Student: The target is UPF0102 protein D5S17_23030 from Pseudonocardiaceae. Its site spans strand residues, a helix end and neighbouring loops.

Target: MTTTATAELGTAGEQLATDHLTGHGMVILARNWRGRNGELDVIATDGDQLIVCEVKTRRAATVALPEDAVDDAKARRIRTLAQEWLDSHGLNACAVRYDIIAIIWPPDGTPQLRHIEEAF

Starting minibinder: MLTRKEKFKRDFKEILRELAEKKEELEKNGASEEELEEIEKEIITFFRFFLRQFRRLLKSEGFSEEEIEPSIEDILEEIEEEQ

The two are predicted to dock like this:
């Protein structure tokens, strides 16, 4: 898989994730937002809170990888980035939920999506 | 330098414009009743988030309950005038 093909898979996975979120009543506020020390994949709201969603897309279902999890260090970076996003928009006292959307997208098959609410 | 209130207004009015443009495009292209209901739900959901956060912002800046309602009315008029 070339670098371009890997980037195209990630972009397609993020689109599937945003379609999933909007299909469940959420509004997308930002995608691929770059803060000082990293990037947030998807920022959304259900009308009551902010939902920050990490999107993980892979081709293979048969490999048991820890890719569906966010380790403690990455979780801390994501929380810091979320606060930075809030500050940049003049928000305070906003409740934030952190989700993971894991997608398995076989080369010639239907993508399978798992939405893990409040994952970290 | 933008104040917190000015940042909030600027950024969230832009999202409202994007949603309104999406609705207009759907209407122009003859979207189904279901598609139109979905975009209307998105707009309502966003308005709920927007108003909730704006009220919280005003409270954090020391606005009284009596001052908050007129401020909400003002920003809603601003949004209508930009349509």
């Amino acid at each position: 898989m070339t670098t371009t093909a890997t980037a195209e898979l990630g972009t397609a996975g993020e689109q599937l994730a945003t379609d999933h979120l909007t299909g469940h009543g959420m509004v997308i506020l930002a995608r691929n937002w770059r803060g000082r020390n990293g990037e947030l994949d998807v920022i959304a709201t259900d009308g009551d809170q902010l939902i920050v969603c990490e999107v993980k897309t892979r081709r293979a279902a048969t490999v048991a990888l820890p890719e569906d999890a966010v380790d403690d260090a990455k979780a801390r970076r994501i929380r810091t980035l979320a606060q930075e996003w809030l500050d940049s928009h003049g928000l305070n006292a906003c409740a934030v939920r952190y989700d993971i959307i894991a997608i398995i997208w076989p080369p010639d098959g239907t993508p399978q999506l798992r939405h893990i609410e409040e994952a970290f | 330098m933008l104040t917190r209130k000015e940042k909030f207004k600027r950024d969230f009015k832009e999202i409202l414009r994007e949603l309104a443009e999406k609705k207009e495009e759907l209407e122009k292209n003859g979207a189904s009743e279901e598609e139109l209901e979905e975009i209307e739900k998105e707009i309502i959901t966003f308005f709920r988030f927007f108003l909730r956060q704006f009220r919280r912002l005003l409270k954090s800046e020391g606005f009284s309950e009596e001052e908050i309602e007129p401020s909400i009315e003002d920003i809603l008029e601003e949004i209508e005038e930009e349509q």

How do they meet?

Tutor: Binder helix 1 lies against target H89 to L91, while helix 2 crosses target V27, L29, T45 to Q49, and L91 to C94. All structures are computed, and outcomes reflect predicted interface scores, not measured affinities.

Student: What about K41R with F50Y? Neither original helix 2 residue steadily touches the target.

Tutor: This variant is far inferior by the score. Neither replacement makes steady contact, and binder F12 loses target H89 and L91, so the cause may be indirect.

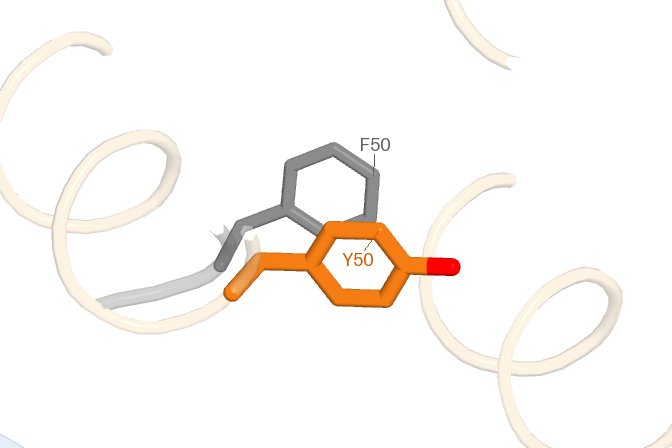
F50Y, old side chain gray and new orange, with no target residue (otherwise blue) near enough to draw. Dashes in these pictures mark polar contacts in a single prediction; the discussion ignores those that don't recur across predictions.

Student: And F8W with R10D in helix 1? F8 touches target L91 and shares a backbone hydrogen bond with H89; R10 grazes target S88.

Tutor: The predicted effect is strongly negative. W8 keeps target L91 but lacks the bond, and binder K7 and F12 lose contacts. The larger ring may displace its neighbours, though R10D could contribute.

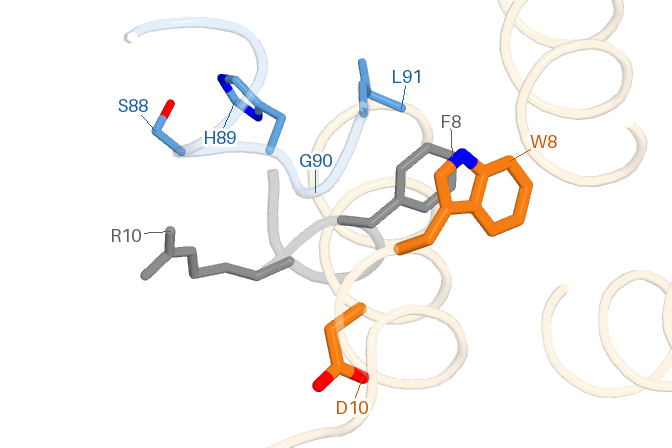
F8W and R10D beside target S88 to L91.

Student: K7Y with Q53E? In helix 1, K7 meets target H89 and G90; in helix 2, Q53 meets target L91 and C94.

Tutor: They are expected to hurt badly. E53 keeps its partners, but Y7 has none, and binder R52 loses its salt bridge to target D48. Added negative charge may suit that acidic neighbourhood poorly.

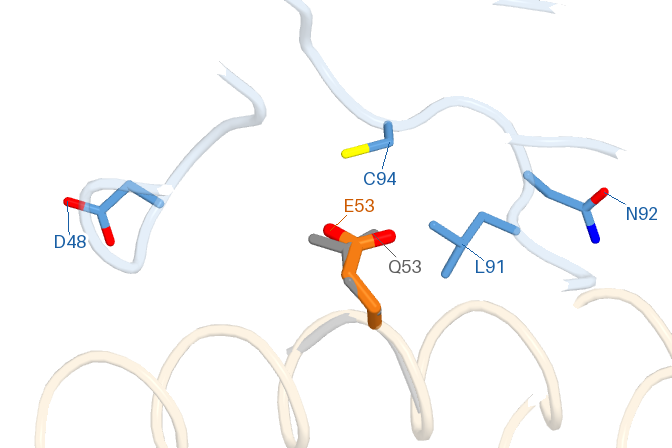
Q53E near target D48, L91 and C94.

Student: R48K with F49L, in helix 2? R48 bonds to target D46's backbone and pairs with D48. F49 rests against target L29, T45, G47, Q49 and C94, with a backbone bond to G47.

Tutor: By the score, the variant is far inferior. It cannot be placed reliably; perhaps the smaller side chains cannot fill this site.

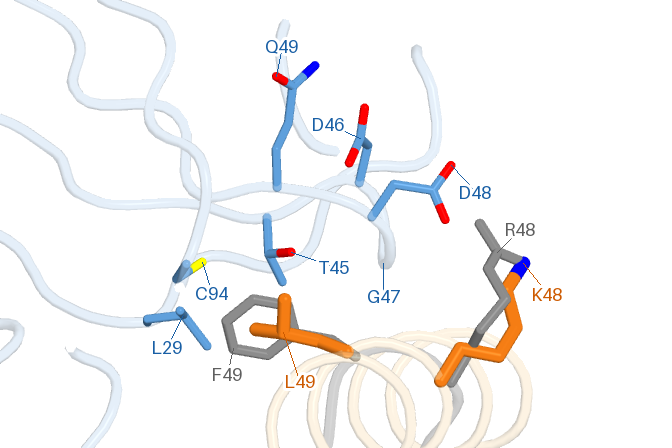
R48K and F49L near target L29, T45 to Q49, and C94.

Student: Suppose that ring changes through F49S, while R52H replaces the arginine paired with target D48?

Tutor: The predicted effect is sharply negative, and no dependable arrangement emerges. Losing the ring, the salt bridge or both could explain it.

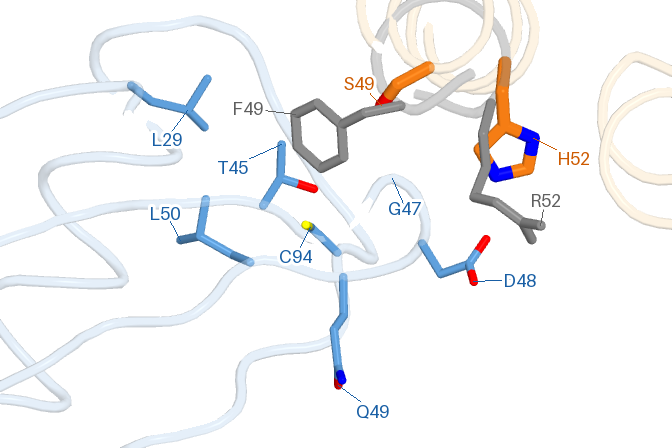
F49S and R52H, overlaid on the earlier pose, near target G47, D48 and C94.

Student: K7I with R56A? K7 touches target H89 and G90, and R56, in helix 2, bonds to target A93's backbone.

Tutor: This variant is superior by the score and becomes the incumbent. I7 keeps target H89, A56 only brushes target A93, and binder F8 loses its backbone bond. Isoleucine may offer the histidine a better nonpolar surface, but neither substitution is tested alone.

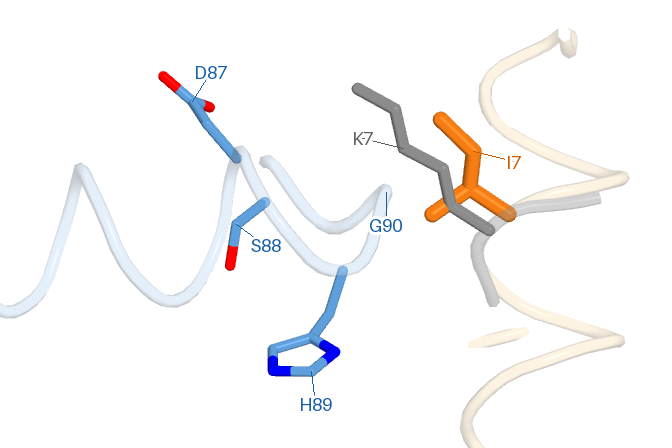
K7I beside target D87 to G90.

Student: I15V with F49M? I15, in helix 1, skims target L29, and F49 now covers target T45, G47, Q49 and C94.

Tutor: The pair is expected to hurt greatly, leaving the binder's placement uncertain. Flexible methionine may be a poor substitute for a flat ring.

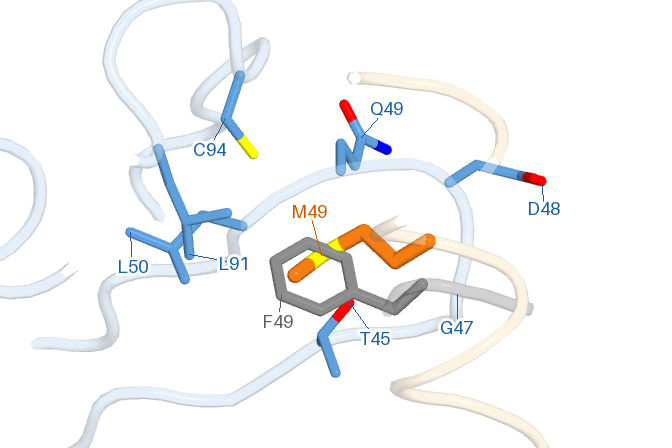
F49M among target T45, G47, Q49 and C94.

Student: What about F49Q at that spot, plus F46I? Binder F46 lies on target V27 and L29.

Tutor: That is far inferior by the score, with no trustworthy pose. Removing both rings probably strips away too much hydrophobic packing.

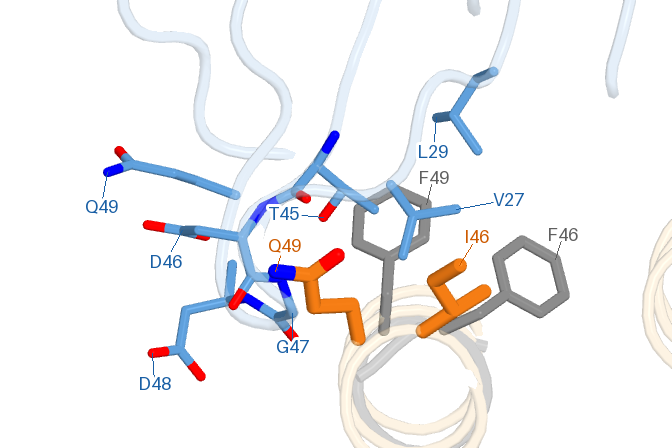
F46I and F49Q, overlaid on the earlier pose, near target V27, L29 and G47.

Student: K41F with E42G? In helix 2, K41 has no lasting contact and E42 touches target V27.

Tutor: The predicted effect is about neutral, so the incumbent stays. F41 reaches target G25, while G42 scarcely meets V27. Binder L19 gains target V27, and binder E38 bonds to target T22. These gains may offset glycine's lost packing and weak helix preference.

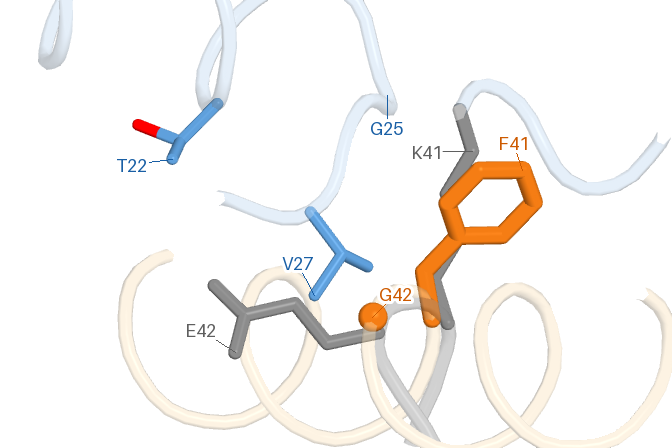
K41F and E42G near target T22, G25 and V27.

Student: F8Y with R48A? F8 sits against target L91, and R48 engages target D46, G47 and D48.

Tutor: A large negative effect is predicted. Y8 retains target L91, but A48 merely grazes target G47. Losing arginine's hydrogen bond and salt bridge is a plausible cause, though tyrosine's hydroxyl may also matter.

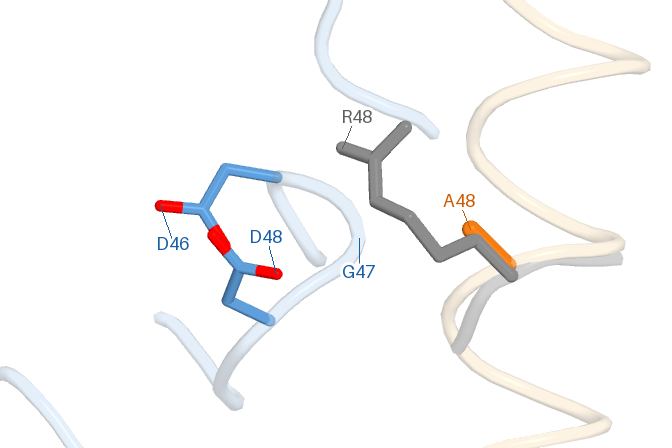
R48A beside target D46, G47 and D48.

Student: T45V with I75L? The binder's T45, in helix 2, touches target V27 and D46; I75, in helix 3, has no stable target contact.

Tutor: Together they are expected to help, and both enter the incumbent. The contacts are unchanged, so they don't explain it. Swapping threonine's hydroxyl for a methyl may suit hydrophobic target V27, or L75 may benefit the binder's fold.

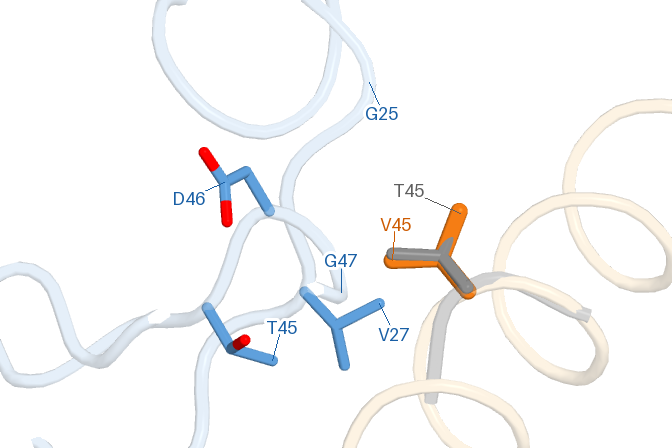
Binder T45V near target V27 and D46.

Student: E25N with Q53T? E25, in helix 1, lacks a steady target partner; Q53 touches target L91 and C94.

Tutor: The score is essentially level, and neither is kept. T53 loses target C94, while binder R4, F8 and F12 gain contacts, possibly compensating.

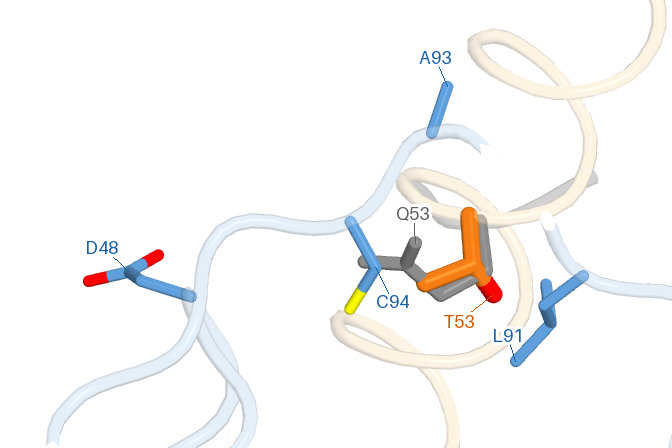
Q53T near target L91 and C94.

Student: And Q53T with R4E? R4, in helix 1, lies against target G90 and bonds to L91's backbone.

Tutor: This pairing is expected to hurt severely. E4 keeps target G90 but bonds to N92 instead, and T53 again lacks target C94. Since Q53T is tolerated alongside E25N, suspicion falls on R4E: glutamate's side chain cannot donate a hydrogen bond to a backbone carbonyl.

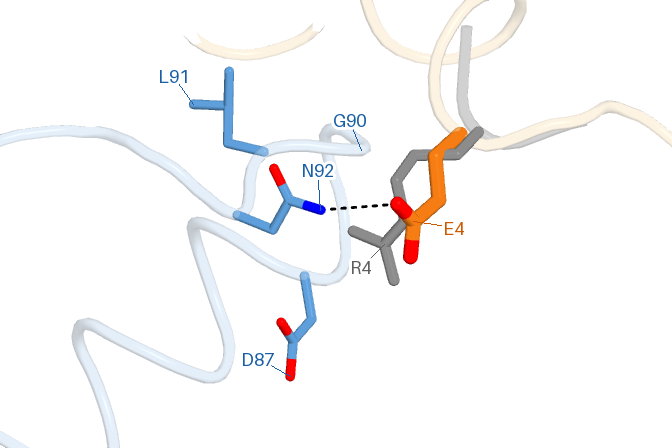
R4E near target D87, G90, L91 and N92.

Student: F46M with R48K? F46 covers target V27 and L29, and R48 holds target D46 to D48.

Tutor: The variant is inferior by the score. M46 keeps only target L29; K48 retains target G47 and the D48 salt bridge but drops the backbone bond. Hydrophobicity and charge alone seem insufficient without the original shapes.

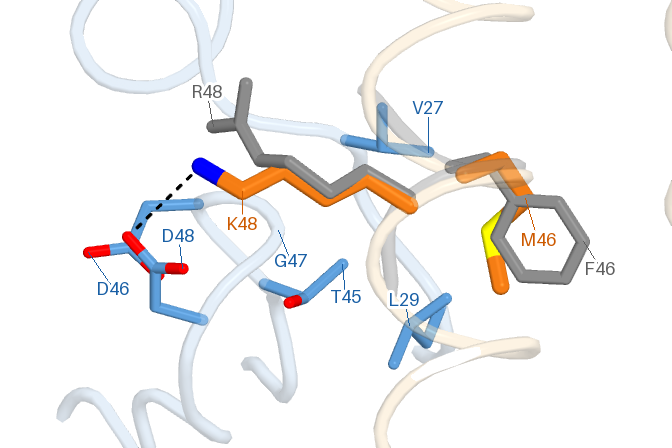
F46M and R48K near target V27, L29, D46 and D48.

Student: R4Y with A56L? R4 engages target G90 and L91's backbone, while A56 lightly touches target A93.

Tutor: The predicted effect is heavily negative. L56 settles against target A93, and Y4 keeps target G90 without the backbone bond. R4E also loses that bond, suggesting it matters.

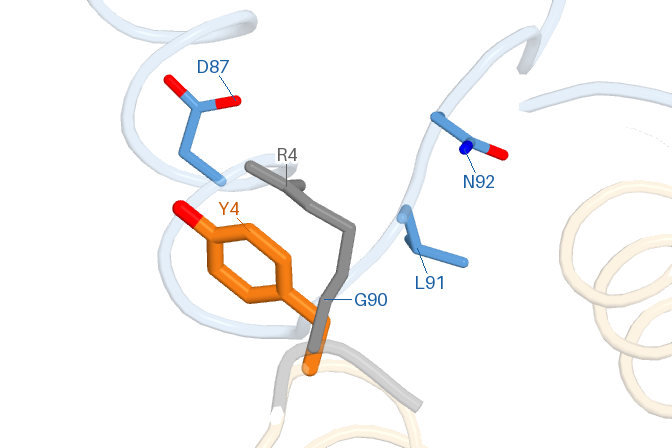
R4Y near target G90, L91 and N92.

Student: F8H with Q53W? Both original residues touch target L91, and Q53 also meets target C94.

Tutor: By the score, this is far inferior. H8 bonds to target H89's backbone but leaves L91, as does binder F12. W53 keeps its partners, while binder I7 loses target H89 and binder F49 trades target Q49 for L29. Weaker hydrophobic cover or tryptophan's bulk could be responsible.

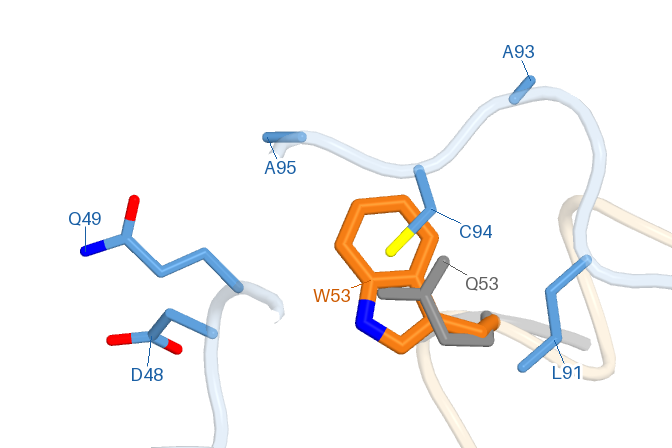
Q53W near target Q49, L91 and C94.

Student: Which design is best overall?

Tutor: The one carrying K7I, T45V, R56A and I75L. It is superior to the start by the score, and its interface is confidently predicted.

Its sequence: MLTRKEIFKRDFKEILRELAEKKEELEKNGASEEELEEIEKEIIVFFRFFLRQFRALLKSEGFSEEEIEPSIEDLLEEIEEEQ

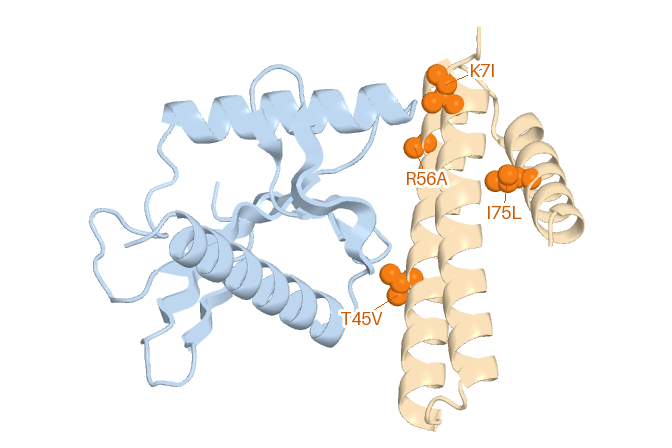
The final complex, target pale blue and binder pale orange, with changed side chains as orange spheres.

Student: So what does this target want from a binder?

Tutor: The predictions favor hydrophobic packing bordered by arginines, though paired substitutions leave individual credit uncertain. They favor phenylalanine at binder 8 and 12 against target L91, at binder 46 over target V27 and L29, and especially at binder 49 against target G47 and C94, since every variant replacing that ring lacks a reliable pose.

They also favor binder R4 bonding to target L91's backbone, and binder R48 and R52 pairing with target D48. Nonpolar binder I7 and V45 appear to suit target H89 and V27, and binder 56 can be small. They argue against swapping the interface phenylalanines or those three arginines, even for similar residues, and against assuming that extra contacts mean a better design.